The target is a bacterial cupin type-2 domain-containing protein.

Target sequence: MLPNWFVAREEKPEFWTEERCFITELMNTDASPETSLAVARVEAGVTTQLHRLEGICERYVVRKGEGIVEIDGVRQFLSVGDQAIIPPGAAQRIANTGSTDLEFYCVCTPRFVPESYVDLETGGVDA

Starting minibinder: SNEDEQEDYILRVLVAAVAQMVADAEGAGRVGLARDLREFLRLVQQFLRDHRREAAERERAQQ

All structures and outcomes here come from computation, and none was measured experimentally.

## Variant 1

Q: With the starting binder as the reference, what do p.Leu11Ile and p.Val13Tyr do in its first helix?

A: They are predicted to impair binding, so the reference stands. Binder Leu11 only grazes target Tyr105, and binder Val13 lightly touches target Val61, Gly81 and Gln83. A bulky tyrosine may not fit there, but the variant cannot be placed reliably, leaving the cause open.

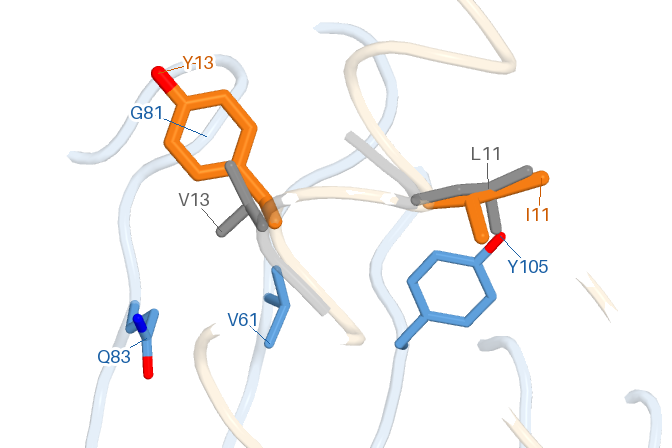
Binder replacements p.Val13Tyr and p.Leu11Ile, with old side chains in gray, new ones in orange, and target Val61, Gln83 and Tyr105 in blue. Dashes in these pictures mark polar contacts in a single prediction; the description keeps to bonds found in a majority of the models.

## Variant 2

Q: What about one hydrophobic replacement in each helix, p.Ile10Val and p.Phe47Met?

A: This variant scores far above the reference and takes its place. Binder Val10 still packs against target Arg63 and Tyr105 but gives up Val80. Binder Met47 keeps the contact with target Leu37 and adds Tyr105, perhaps because a flexible chain reaches where a rigid ring cannot.

Elsewhere, binder Gln6 gains a hydrogen bond to the backbone of target Arg63, while binder Tyr9 and Val13 settle against target Val80 and Gln83, respectively. Neither replacement can be credited alone.

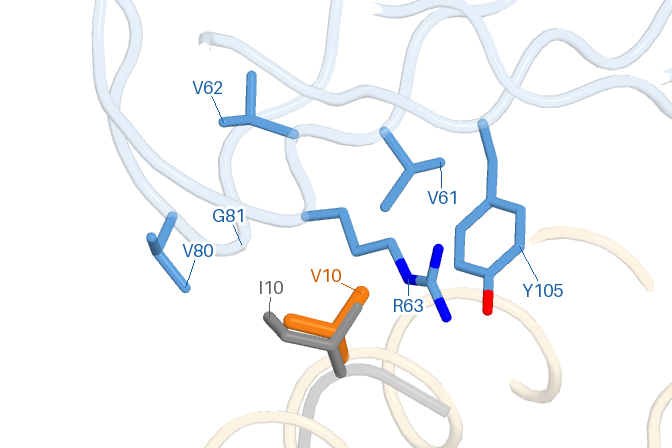
Binder p.Ile10Val beside target Arg63, Val80 and Tyr105.

## Variant 3

Q: How does an added charge, p.Met21Glu, fare alongside p.Met47Leu?

A: The pair is predicted to impair binding severely. Binder Glu21 forms a salt bridge with target Arg59, but methionine's packing against target Arg59 and Val107 disappears. Binder Leu47 touches target Arg9 instead of Leu37 and Tyr105. The salt bridge apparently cannot repay the lost hydrophobic contact.

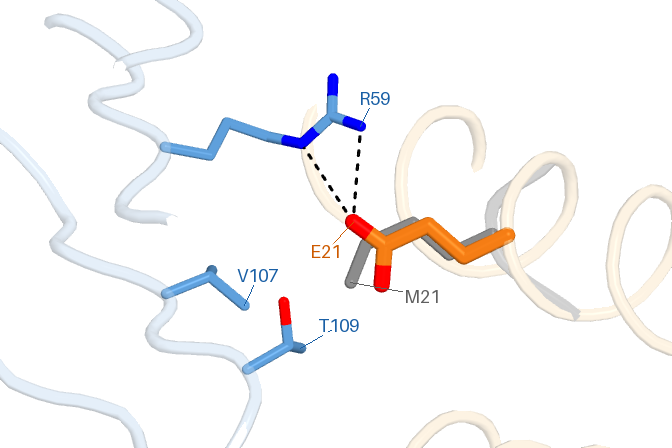
Binder p.Met21Glu near target Arg59, Val107 and Thr109.

## Variant 4

Q: What follows from p.Glu7Met with p.Leu37Ser?

A: Binding is predicted to improve, and this becomes the reference, with Val10 and Met47 retained. Binder position 7 trades a salt bridge with target Arg63 and a hydrogen bond to target Tyr105 for packing against that arginine. Binder Ser37 only brushes target Thr35, where leucine packed.

Binder Asp36 gains contact with target Ser32, and binder Arg53 no longer sits near the like-charged target Arg9, although binder Val13 and Met21 lose target Val61 and Arg59, respectively. Less repulsion, or avoiding the cost of stripping water from glutamate, may outweigh the losses.

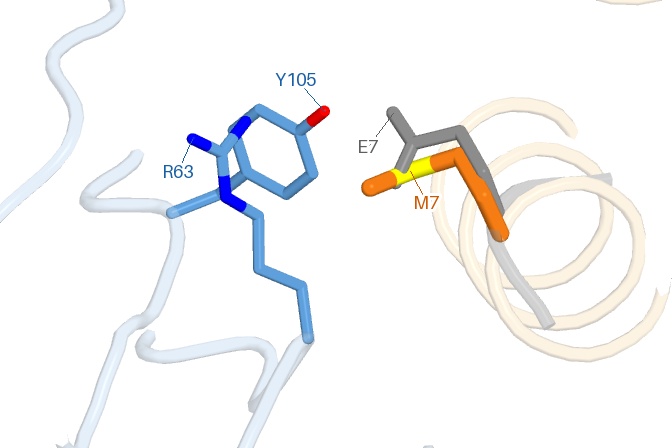
Binder p.Glu7Met with target Arg63 and Tyr105.

## Variant 5

Q: Suppose two neighbours change together, through p.Val13Ser and p.Leu14Met?

A: The result scores far below the reference. Binder Val13 and Leu14 had rested against target Gln83 and Tyr105, and no dependable arrangement now emerges. Serine offers less nonpolar surface and methionine is more mobile than leucine, so either might loosen the first helix's hold on the target strands.

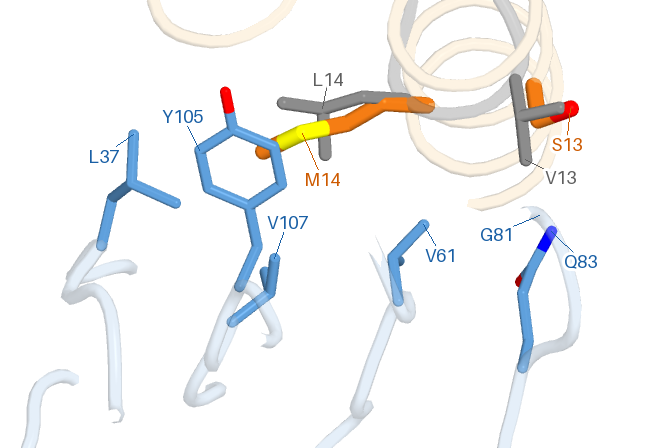
Binder p.Leu14Met and p.Val13Ser among target Val61, Gln83 and Tyr105.

## Variant 6

Q: What happens when leucines give way in p.Leu11Gln and p.Leu33Pro?

A: Predicted binding is greatly impaired, and the binder's placement is uncertain. In the reference, binder Leu11 meets target Tyr105 and binder Leu33 meets target Glu34. Glutamine brings a polar group to a nonpolar contact, while proline, lacking a backbone amide hydrogen, could distort the second helix.

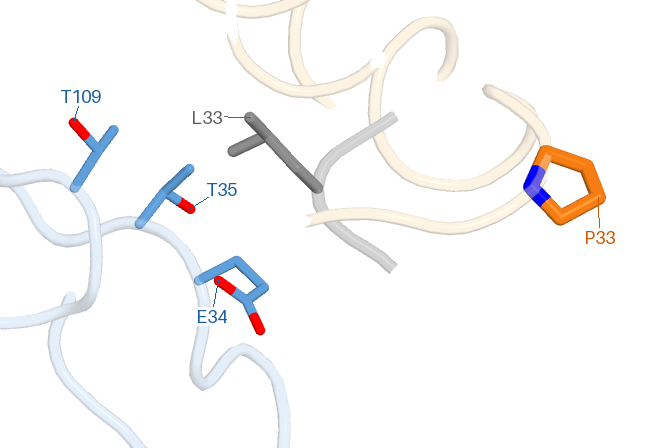
Binder p.Leu33Pro, overlaid on the reference pose, near target Glu34 and Thr35.

## Variant 7

Q: Where does exchanging polar side chains, with p.Gln6Asp and p.Asp36Gln, leave the design?

A: It scores far below the reference. Binder Asp6, perhaps too short, loses the hydrogen bond to the target Arg63 backbone and the packing against target Val80. Binder Gln36 keeps its hydrogen bond to the target Glu34 backbone, while shifting from target Ser32 to Pro33.

Binder Tyr9 also leaves target Val80, and target Arg9 gains both a salt bridge with binder Asp50 and a repulsive neighbour in binder Arg53. The first-helix losses look the likelier cause, though they are not isolated.

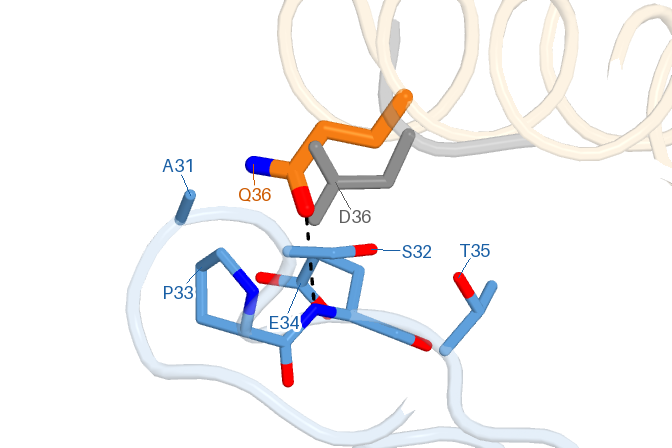
Binder p.Asp36Gln against target Ser32, Pro33 and Glu34.

## Variant 8

Q: What should we expect of p.Leu14Lys with p.Met47Ile?

A: They are predicted to impair binding sharply, with no trustworthy model of the complex. Both original binder residues touch target Tyr105, and the methionine also reaches target Leu37. Lysine may bury a charge in this patch, and branched isoleucine may lack methionine's reach.

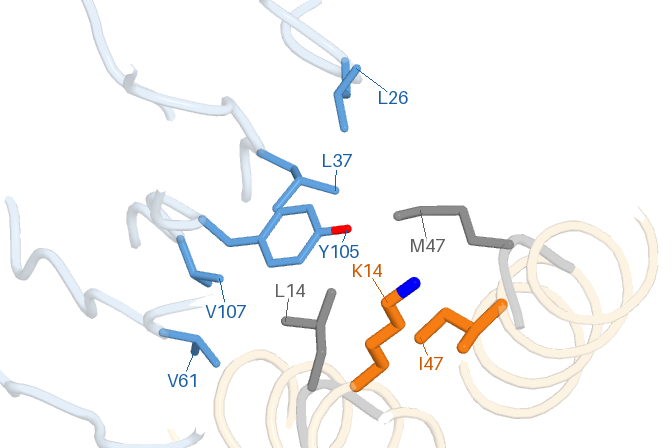
Binder p.Met47Ile and p.Leu14Lys, overlaid on the reference pose, with target Leu37 and Tyr105.

## Variant 9

Q: How do aromatic rings compare with leucines in p.Leu11Phe and p.Leu33Phe?

A: This pair scores far below the reference. The leucines' partners, target Tyr105 and Glu34, are still offered hydrophobic side chains, so size or shape may be the difficulty. The predicted complex is too uncertain to say which ring matters.

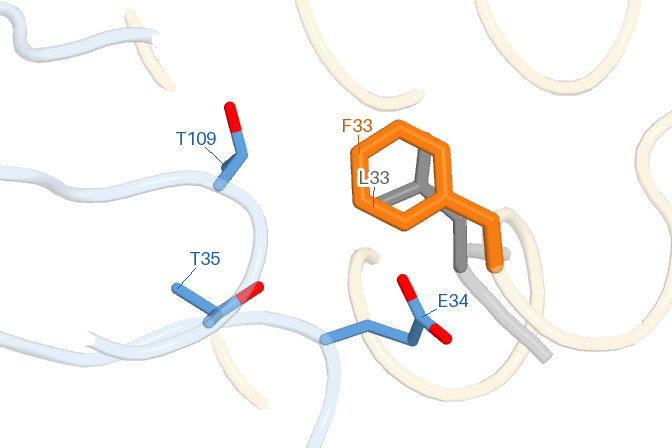
Binder p.Leu33Phe beside target Glu34, Thr35 and Thr109.

## Variant 10

Q: What comes of p.Met7Tyr and p.Val10Asp, both near target Arg63?

A: Binding is predicted to be heavily impaired, and no clear binding mode remains. Binder Met7 and Val10 had packed against that arginine, the valine also against target Tyr105. Aspartate could in principle pair with arginine, but may be costly to bury here, and tyrosine may fit less readily than methionine.

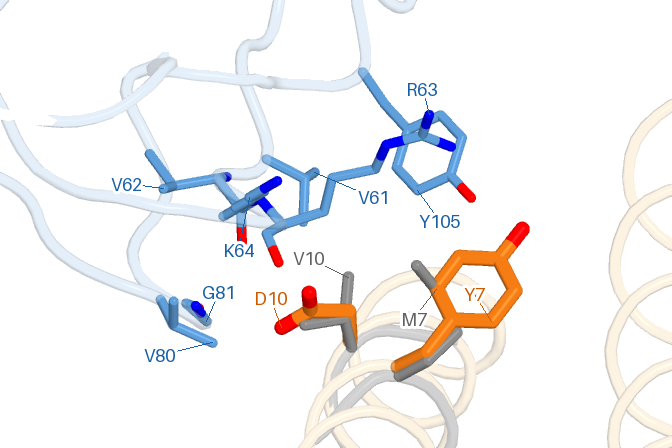
Binder p.Val10Asp and p.Met7Tyr, overlaid on the reference pose, near target Arg63, Val80 and Tyr105.

## Variant 11

Q: What does added bulk along the first helix do, in p.Leu14Phe and p.Met21Tyr?

A: The variant scores far below the reference. Binder Leu14 and Met21 had lain against target Tyr105 and Val107, respectively. Rings might hold the helix away from that strand, although there is no reliable structure to confirm it.

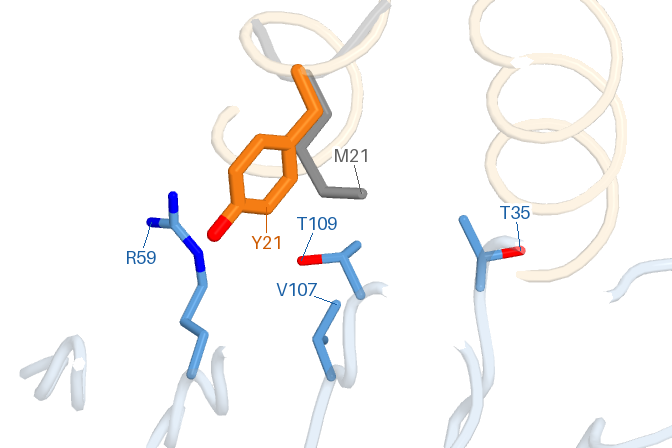
Binder p.Met21Tyr, overlaid on the reference pose, with target Arg59 and Val107.

## Variant 12

Q: And hydroxyl groups on the second helix, through p.Asp36Thr and p.Phe40Tyr?

A: Together they are predicted to impair binding greatly, leaving the pose unresolved. Binder Phe40 normally nestles among target Met27, Thr35, Leu37 and Val107, where a hydroxyl might find no partner. Threonine could also disturb the hydrogen bond from binder position 36 to the target Glu34 backbone.

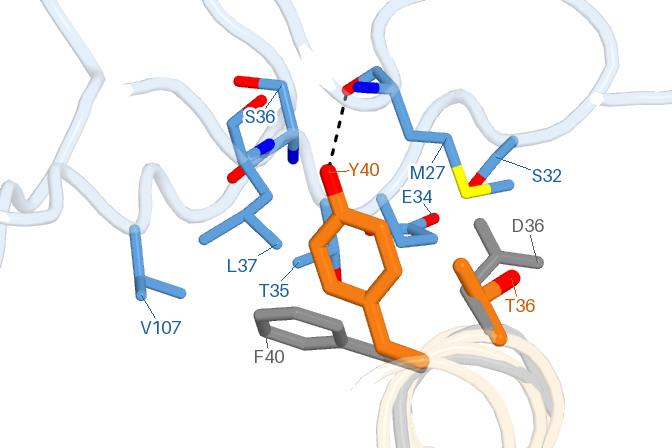
Binder p.Phe40Tyr and p.Asp36Thr among target Met27, Glu34, Leu37 and Val107.

## Variant 13

Q: How does the target loop around Glu34 receive p.Leu33Lys and p.Asp36Met?

A: The pair scores far below the reference, with no convincing placement. Lysine might be expected to attract target Glu34, but it replaces a leucine that packed there, and methionine cannot reproduce aspartate's hydrogen bond to the loop backbone.

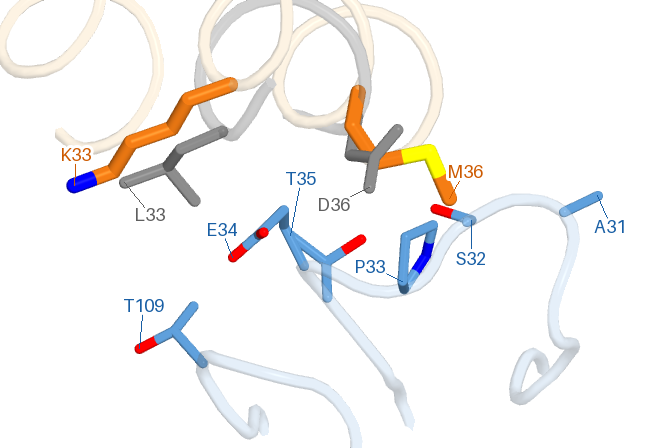
Binder p.Asp36Met and p.Leu33Lys, overlaid on the reference pose, beside target Ser32 and Glu34.

## Variant 14

Q: What if glutamate returns through p.Met7Glu, together with p.Asp36Leu?

A: Predicted binding is strongly impaired. Binder Glu7 recovers its salt bridge with target Arg63 and hydrogen bond to target Tyr105, and binder Val13 and Asp50 pick up target Val61 and Arg9. Binder Leu36 touches target Pro33 and Glu34 but loses the backbone hydrogen bond. That loss plausibly matters, though the reversion may contribute.

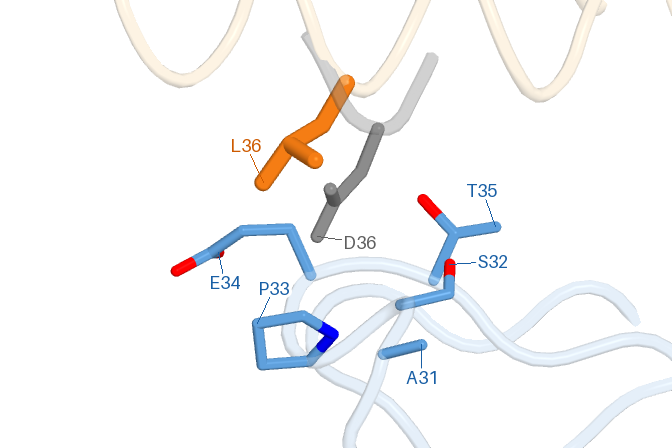
Binder p.Asp36Leu near target Ser32, Pro33 and Glu34.

## Variant 15

Q: Where do p.Met7Leu and p.Leu14Tyr land?

A: They score far below the reference, and their contacts cannot be assigned with confidence. Leucine may follow target Arg63 less closely than methionine does, while tyrosine at binder position 14 may crowd target Tyr105.

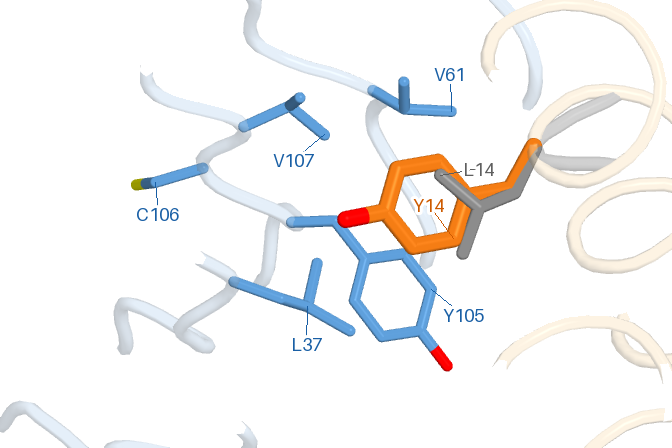
Binder p.Leu14Tyr, overlaid on the reference pose, with target Leu37, Val61 and Tyr105.

## Variant 16

Q: What is the effect of p.Gly32Asn with p.Met47Leu?

A: The combination is predicted to impair binding severely. Binder Gly32 scarcely met target Glu34, and asparagine finds no lasting partner. Binder Leu47 loses target Tyr105 and only skims target Leu37, while binder Arg53 again approaches target Arg9. As in variant 3, leucine seems a poor substitute for methionine, though it is never tested alone.

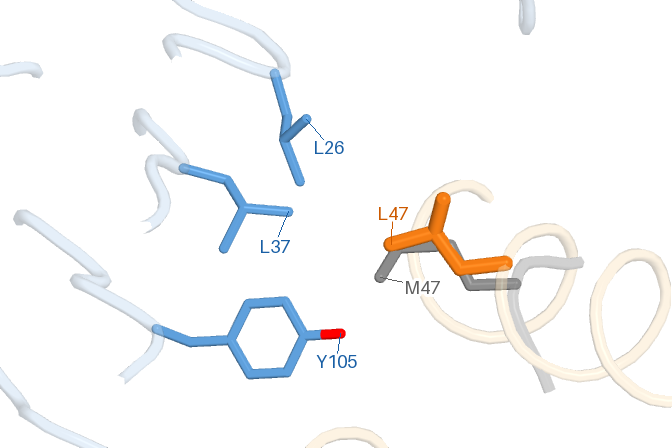
Binder p.Met47Leu beside target Leu26, Leu37 and Tyr105.

## What the predictions favor

The best design overall is variant 4, which carries p.Glu7Met, p.Ile10Val, p.Leu37Ser and p.Phe47Met and scores far above the start, with a confidently modelled interface.

Final sequence: SNEDEQMDYVLRVLVAAVAQMVADAEGAGRVGLARDSREFLRLVQQMLRDHRREAAERERAQQ

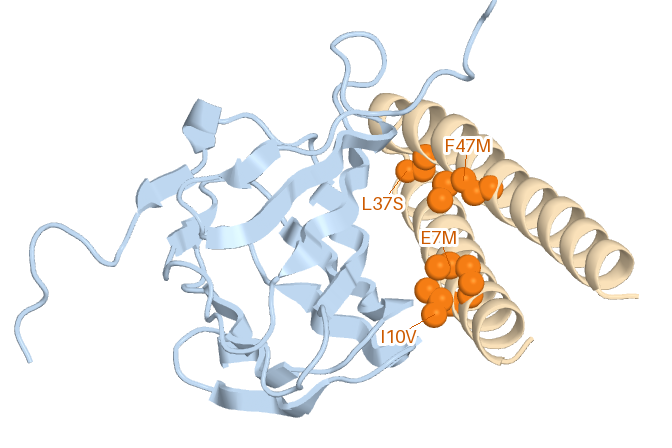
The whole final complex, with the target pale blue, the binder pale orange and side chains that differ from the start as orange spheres.

Against the target's strands, the predictions favor nonpolar side chains of moderate size on the first helix. Binder Met7 and Val10 cover target Arg63, binder Val10, Leu11 and Leu14 gather around target Tyr105, and binder Val13, Ala17 and Met21 meet target Gln83, Arg59 and Val107, respectively. On the second helix, they favor Phe40 and Leu43 over target Met27, and a flexible Met47 spanning target Leu37 and Tyr105.

At the edges, they favor polar side chains that reach the target backbone: binder Gln6 to target Arg63 and binder Asp36 to target Glu34, with binder Tyr9 and Leu33 packing alongside.

Because replacements came in pairs, the cautions are inferences. In the binder, the predictions argue against new aromatic rings along the first helix, charges at positions 10, 14 or 21, leucine or isoleucine at 47, and giving up the hydrogen bonds at 6 and 36. They favor keeping close packing over trading it for a salt bridge.